# Fitting a nanobody to a nucleotidyltransferase surface

How can one binder accommodate positive charges, polar amides and exposed hydrophobic side chains all at once? Polar groups need new partners when they lose their water, while hydrophobic groups need a matching shape. That was the problem posed by a largely helical site on a nucleotidyltransferase from Alkalibacillus.

Here was the target: MDSSKELRWKQRFDTFEQSFLMLAQYSEEIFEDDLEKAGFIHMFEVALEHGLNTIIDYLDAKNGVEVSSHRQAIKESAQYEFIANEQDWMKALNRQNLTHYIHTKKVIEQLVVDIQGQYYEQLKHFYVTLKEEKAS

And here was the starting nanobody: EVQLVESGGGLVQPGGSLTLSCAASGSTSNINFMAWYRQAPGKKRELVAGILADGETIYMDSVKGRFTISRDNAKNSVYLQMNSLRAEDTAVYYCAALVEIPFDSNKLYWGQGTLVTVSS

Folding the sequences together gives this model.
Amino acid sequence: MDSSKELRWKQRFDTFEQSFLMLAQYSEEIFEDDLEKAGFIHMFEVALEHGLNTIIDYLDAKNGVEVSSHRQAIKESAQYEFIANEQDWMKALNRQNLTHYIHTKKVIEQLVVDIQGQYYEQLKHFYVTLKEEKAS
Amino acid sequence: EVQLVESGGGLVQPGGSLTLSCAASGSTSNINFMAWYRQAPGKKRELVAGILADGETIYMDSVKGRFTISRDNAKNSVYLQMNSLRAEDTAVYYCAALVEIPFDSNKLYWGQGTLVTVSS
């Protein structure tokens, strides 16, 4: 195991942690206006991006696996404990940018619901599992 | 680079049917979302139907039950079956593909459009 690669994923994880804890403050919040919903979706996009980048560096550090995309990173990491549900990670990836191209109220509201539910649960599990590993 | 070529537009009577086709070529391995948008004169371009790589579909409310989007991932093609066409469906229809760029923002590619006219 390359010690510089081990440090790299841990530093990526620290960046993820900052964005995840900000997102977590609103995981049960009820949003009433579109500005709040857009801000929450953005917090999710930032946390997901940092989580995926952490996975990329983790795979490189542990197995020397170099992935060419976030999608491949999810596929290659599906066997690890920190990925509780590969399908939920894939759905999150596929939907994170849809609001940039689809601005219907229904799509935005459903994304907020899904973030507060299944996607947050995946990020929380990822956070807890890797936080424990980083401390060992 | 992705290129999108639409076909199947034309003139049709109210109540009629058309099938739109869109073939993607070029760097197509990372297309995660394909869609049909339309733009009527004087209106903004709007999503009609979309389909994700996993097969999940999205429809605007006014076309649900009348339009069906489908995707052939092997051919990198998307199709829009339009039934029970109405005058308000008259528009230029655009194929769009959302391409995942490795470690960068996704990019949306557009076709040139195909005209659908619903008129008696």

Every structure and binding effect came from computed models of the complex, and none was measured. Numbering ran sequentially along each chain, without an antibody scheme, and residues below are the nanobody's unless assigned to the target.

At the outset, Asp54 and Glu56 in CDR2 paired with target Arg95, and Glu100 in CDR3 with target Arg71. Phe33, Leu47, Leu98 and Leu108 covered the target patch of Leu98, Tyr101 and Ile102, while Phe103 reached target Ile56 and a neighbouring loop.

## 1. Lys107 to Arg

The first mutant changed Lys107 to Arg in CDR3, and predicted affinity increased, making it the running best. Neither side chain held a steady target contact. Elsewhere, Asn32 settled against target Asn94 and Ile58 against target Ile102, but the contacts did not reveal why.

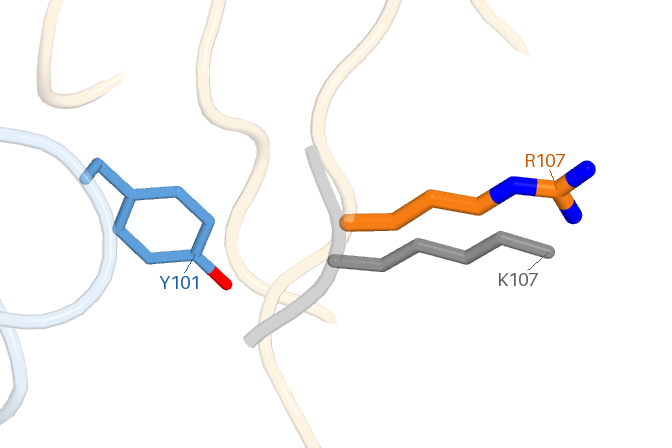
Lys107 to Arg near target Tyr101, with the old side chain gray, the new one orange and the target blue. Dashes in these pictures mark polar contacts in a single prediction; the text goes by what most predictions agree on, which may be fewer bonds.

## 2. Asn32 to Glu and Ala53 to Val

With Asn32 to Glu in CDR1 and Ala53 to Val in CDR2, predicted binding was far weaker, and both were dropped. Asn32 had hydrogen-bonded to the backbone of target Asn94, a residue that Ala53 grazed. No reliable binding arrangement emerged, so an ill-fitting charge or added bulk there was only a possible explanation.

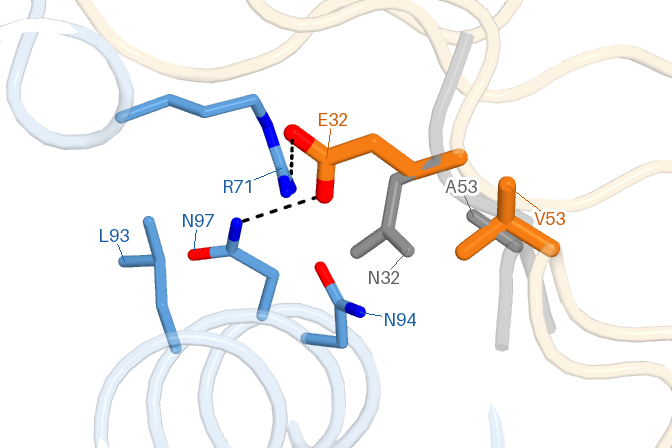
Asn32 to Glu and Ala53 to Val beside target Arg71, Leu93, Asn94 and Asn97.

## 3. Ile58 to Val and Asn106 to Trp

Next came Ile58 to Val in CDR2 and Asn106 to Trp in CDR3. Predicted affinity decreased sharply, and the running best stood. Ile58 had rested on target Ile102 and Val107, and Asn106 had brushed target Gln96 and Tyr101. The large indole might have crowded the interface, but the model was too uncertain to assign blame.

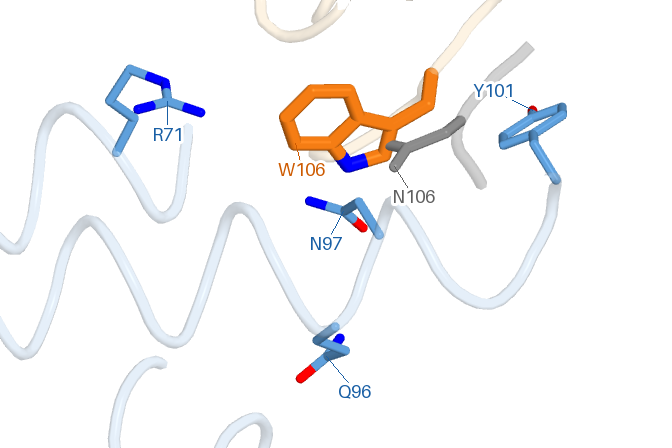
Asn106 to Trp with target Arg71, Gln96, Asn97 and Tyr101.

## 4. Phe33 to Tyr and Phe103 to Ile

Combining Phe33 to Tyr in CDR1 with Phe103 to Ile in CDR3 was predicted to be strongly deleterious, and the mutant was discarded. Phe33 had lain against target Ile102, and Phe103 against target Ile56 and the Val67–Ser69 loop. Two hydrophobic contacts were altered together, and without a dependable model neither could be singled out.

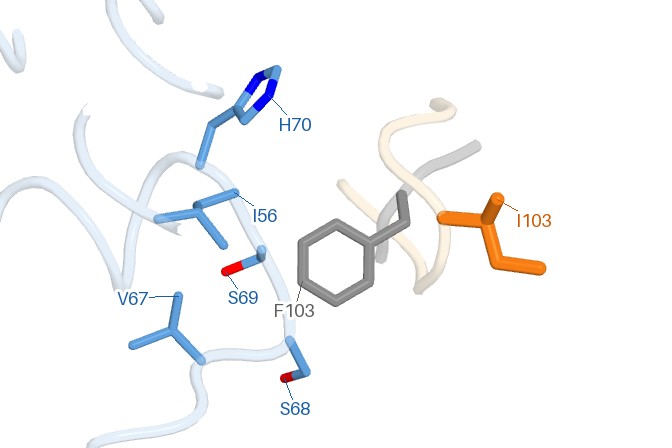
Phe103 to Ile beside target Ile56 and Val67 through His70.

## 5. Asn32 to Asp, Ile58 to Leu and Asn106 to Thr

This mutant carried Asn32 to Asp, Ile58 to Leu and Asn106 to Thr. Predicted binding was much weaker, so none was kept. The nanobody could not be placed with confidence, leaving the fate of its contacts with target Asn94, Ile102 and Val107 unknown. An acid at position 32 had now accompanied two large losses, which suggested, without proving, that it suited the spot poorly.

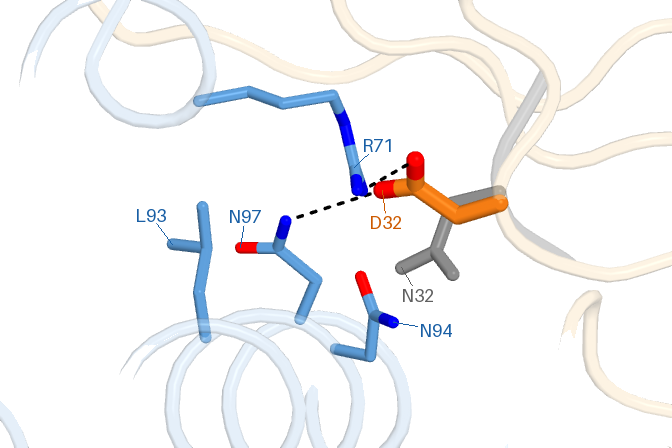
Asn32 to Asp among target Arg71, Leu93, Asn94 and Asn97.

## 6. Leu52 to Glu and Phe103 to Tyr

After Leu52 to Glu in CDR2 and Phe103 to Tyr, predicted affinity decreased, and the running best remained. The nanobody shifted: position 52 moved from target Arg95 to Asn94, and Tyr103 formed hydrogen bonds with target Asn53 and Asp57. However, Asp54 lost its salt bridge to target Arg95 and Ile58 left target Val107, losses that perhaps outweighed the new bonds.

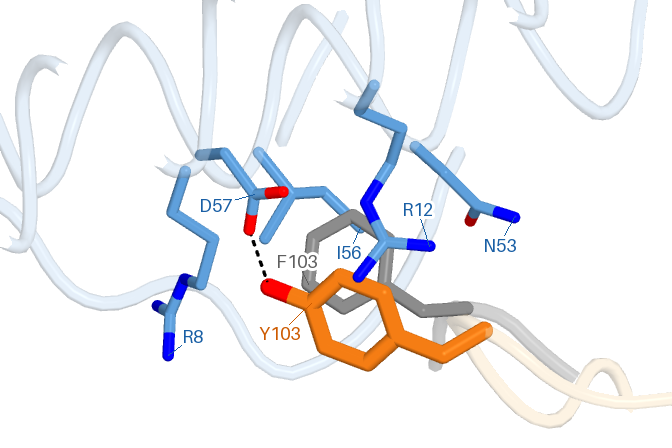
Phe103 to Tyr near target Arg12, Asn53, Ile56 and Asp57, with the old binder overlaid on the new pose.

## 7. Leu52 to Phe and Leu98 to Ile

Leu52 to Phe, together with Leu98 to Ile in CDR3, was predicted to be beneficial, and both were carried forward. Whereas Leu52 had touched target Arg95, Phe52 lay against target Asn94 and Tyr101. Ile98 preserved its predecessor's contact with target Tyr101, and Glu100 traded its salt bridge to target Arg71 for contacts with target His70. The broad ring plausibly covered the helix better, though its contribution was not isolated.

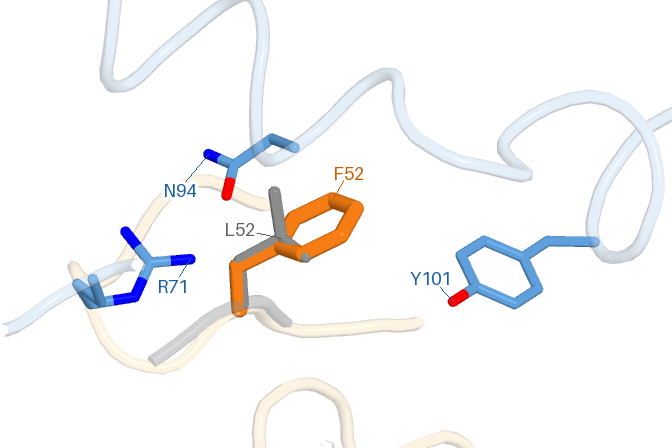
Leu52 to Phe near target Arg71, Asn94 and Tyr101, with the old binder overlaid on the new pose.

## 8. Ala53 to Ser, Glu56 to Asp and Phe103 to Ile

The combination of Ala53 to Ser, Glu56 to Asp and Phe103 to Ile was predicted to be neutral and was not adopted. In a shifted pose, Ser53 took over Glu56's hydrogen bonding to target Asn94, and Asp56 paired with target Lys91 as well as Arg95. Position 103 lost its hold on target Arg12, Asn53 and Ile56, so gains and losses may have cancelled.

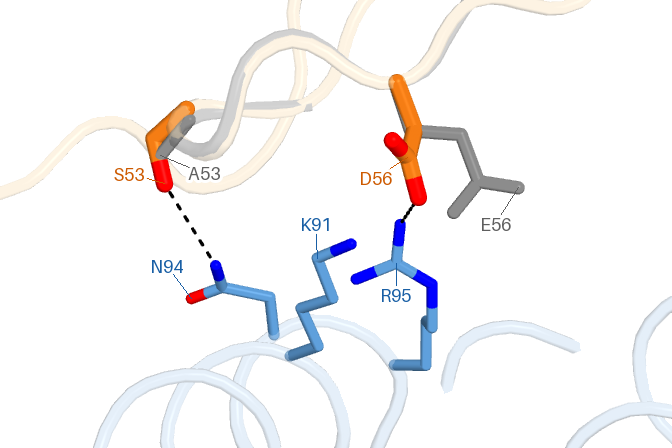
Glu56 to Asp and Ala53 to Ser near target Lys91, Asn94 and Arg95, with the old binder overlaid on the new pose.

## 9. Asp54 to Glu and Phe103 to Ile

With Asp54 to Glu and Phe103 to Ile, predicted binding was stronger, giving a new running best. Asp54 had by now paired with target Arg71. Glu54 instead bridged to target Arg95 and leaned on target Lys91, while keeping the hydrogen bond to target Asn94. Because Ile103 made only glancing contacts, the longer acid's reach seemed the likelier cause.

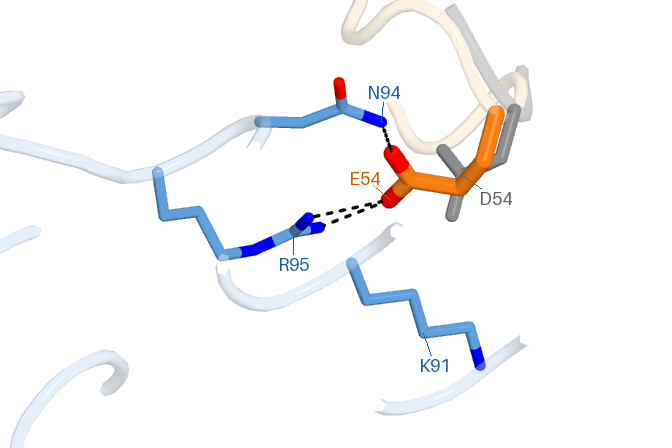
Asp54 to Glu near target Lys91, Asn94 and Arg95, with the old binder overlaid on the new pose.

## 10. Ser29 to Asp, Asn32 to Ser and Asp104 to Gly

Ser29 to Asp and Asn32 to Ser in CDR1 arrived with Asp104 to Gly in CDR3. Predicted affinity increased, and all three stayed. Ser32 remained against target Asn94 but lacked Asn32's hydrogen bond to target Arg71, while positions 29 and 104 stayed peripheral. Ile103 now nestled against target Ile56 and His70, possibly because the adjacent glycine let the loop adjust.

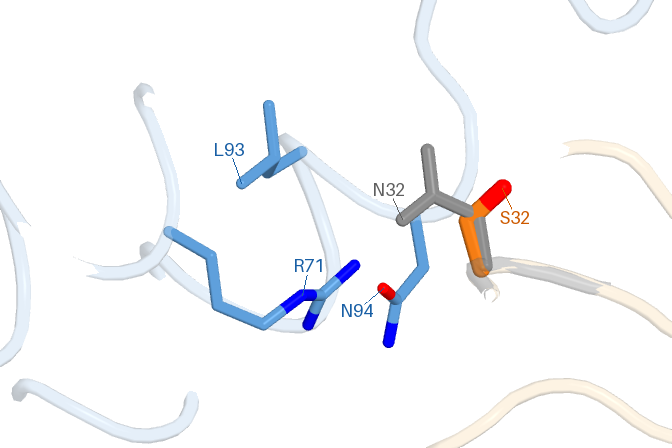
Asn32 to Ser beside target Arg71, Leu93 and Asn94.

## 11. Asn106 to Val and Arg107 to Glu

Changing Asn106 to Val and Arg107 to Glu was predicted to be deleterious, so the pair was set aside. Val106 kept the backbone hydrogen bond to target Tyr101 and added packing on target Asn97, His100 and Tyr101, but Asn30 and framework Tyr37 lost hydrogen bonds. The charge reversal was a suspect, although position 107 only skimmed target Tyr101 before and after.

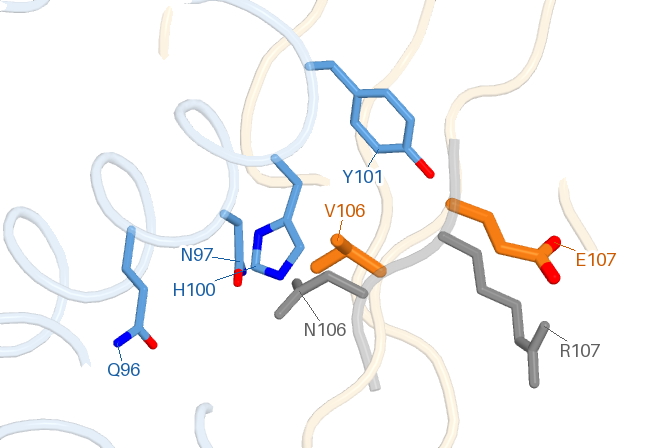
Asn106 to Val and Arg107 to Glu with target Gln96, Asn97, His100 and Tyr101.

## 12. Asp29 to Ser, Phe52 to Leu, Ile98 to Leu and Ile103 to Phe

Four starting residues returned through Asp29 to Ser, Phe52 to Leu, Ile98 to Leu and Ile103 to Phe. Predicted affinity decreased greatly, and the running best held. Ile103 had fitted against target Ile56 and Val67 through His70, whereas Phe103 merely grazed target Ser68. Position 52 also lost target Asn94, while positions 29 and 98 kept their contacts. Lost packing was thus a reasonable explanation, though no single reversion was tested.

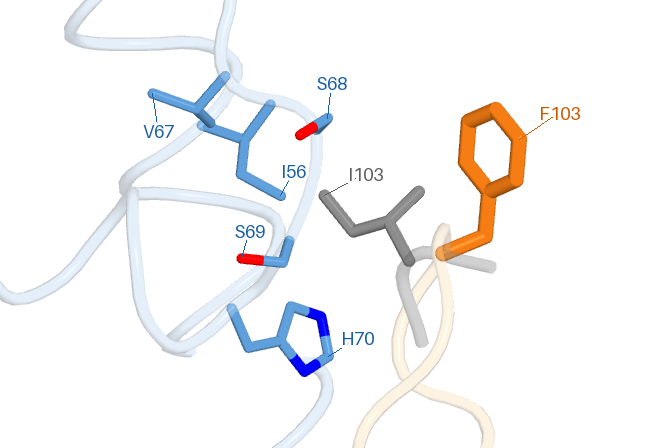
Ile103 to Phe beside target Ile56 and Val67 through His70.

## 13. Ala53 to Ser and Glu56 to Asp

Ala53 to Ser and Glu56 to Asp, now tried as a pair, left predicted binding about unchanged and were not retained. Ser53 gained a hydrogen bond to target Asn94, and Asp56 maintained the salt bridge to target Arg95. The new bond may have done little more than replace one to water.

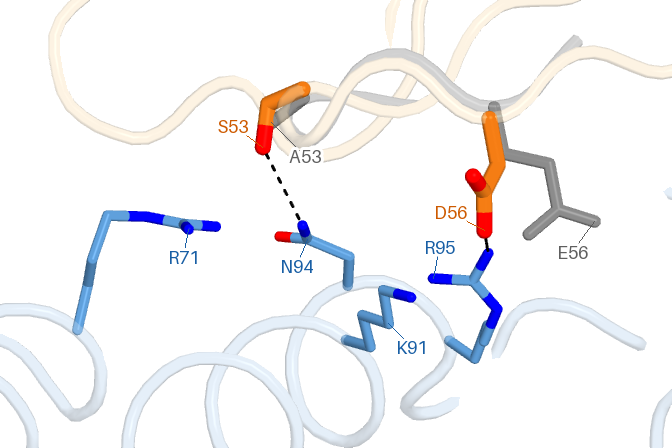
Glu56 to Asp and Ala53 to Ser with target Arg71, Lys91, Asn94 and Arg95.

## 14. Glu56 to Asp, Ile58 to Leu, Pro102 to Gly and Asn106 to Val

This mutant joined Glu56 to Asp and Ile58 to Leu in CDR2 with Pro102 to Gly and Asn106 to Val in CDR3. Predicted binding was stronger, and it became the running best. Asp56 still paired with target Arg95, Leu58 loosened the contact with target Val107, and Gly102 came within touching distance of target Ser68 and Ser69.

Val106 added packing against target Asn97 and His100, and Ser32 gained hydrogen bonds to target Arg71 and Asn97. Those gains had also appeared in mutant 11, so they could not explain the outcome alone. Keeping Arg107 or freeing the loop with glycine might have mattered.

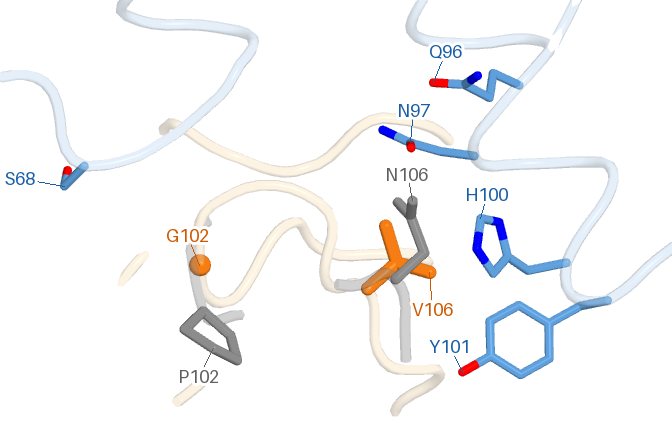
Asn106 to Val and Pro102 to Gly with target Ser68, Asn97, His100 and Tyr101.

## 15. Ala53 to His and Glu100 to Asp

With Ala53 to His and Glu100 to Asp, predicted binding was weaker, and neither was kept. His53, like alanine, scarcely met target Asn94. Asp100 retained the salt bridge to target Arg71 and the hydrogen bond to target Asn97, but no longer lay along that arginine or bonded to its backbone. Ser32 also lost its bonds to both residues. The shorter acid probably lacked the reach to support this network.

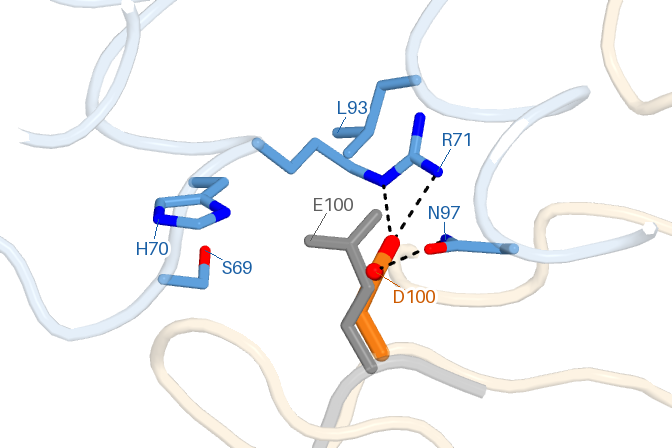
Glu100 to Asp among target Ser69, His70, Arg71, Leu93 and Asn97.

## What the target asked of a binder

Mutant 14 was the overall best, with a confidently modelled interface and far stronger predicted binding than the starting nanobody.

Its sequence was: EVQLVESGGGLVQPGGSLTLSCAASGSTDNISFMAWYRQAPGKKRELVAGIFAEGDTLYMDSVKGRFTISRDNAKNSVYLQMNSLRAEDTAVYYCAAIVEIGIGSVRLYWGQGTLVTVSS

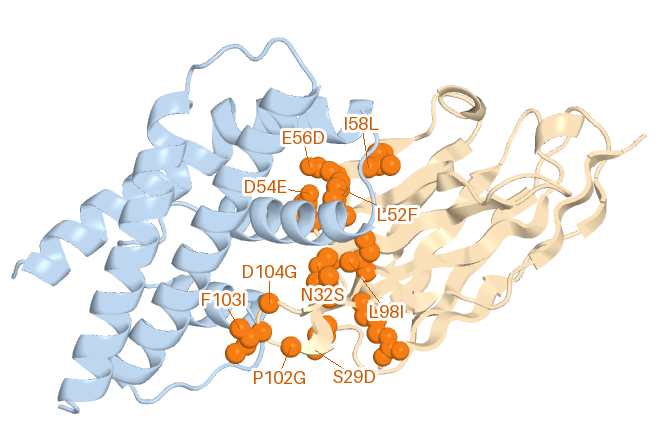
The final complex, with the target pale blue, the binder pale orange and side chains differing from the start as orange spheres.

The predictions favored acids facing the target's arginines: Glu54 and either acid at position 56 for target Arg95, and the longer glutamate at position 100 for target Arg71. Beside target Asn94 and Asn97, they favored a small, neutral Ser32.

Around these polar contacts, they favored well-fitted hydrophobic groups. Phe52 covered target Asn94, Arg95 and Leu98, and Phe33 and Leu47 met target Ile102. Ile98, Val106 and Leu108 gathered around target Tyr101, while Ile103, flanked by glycines, filled the space by target Ile56 and His70.

The models argued against acids at positions 32, 52 and 107, a shorter acid at 100, tyrosine at 33 and tryptophan at 106. Each of those came with other mutations, so they remained warnings rather than rules. Context mattered throughout: Ile103 appeared in mutants with much weaker, unchanged and stronger predicted binding.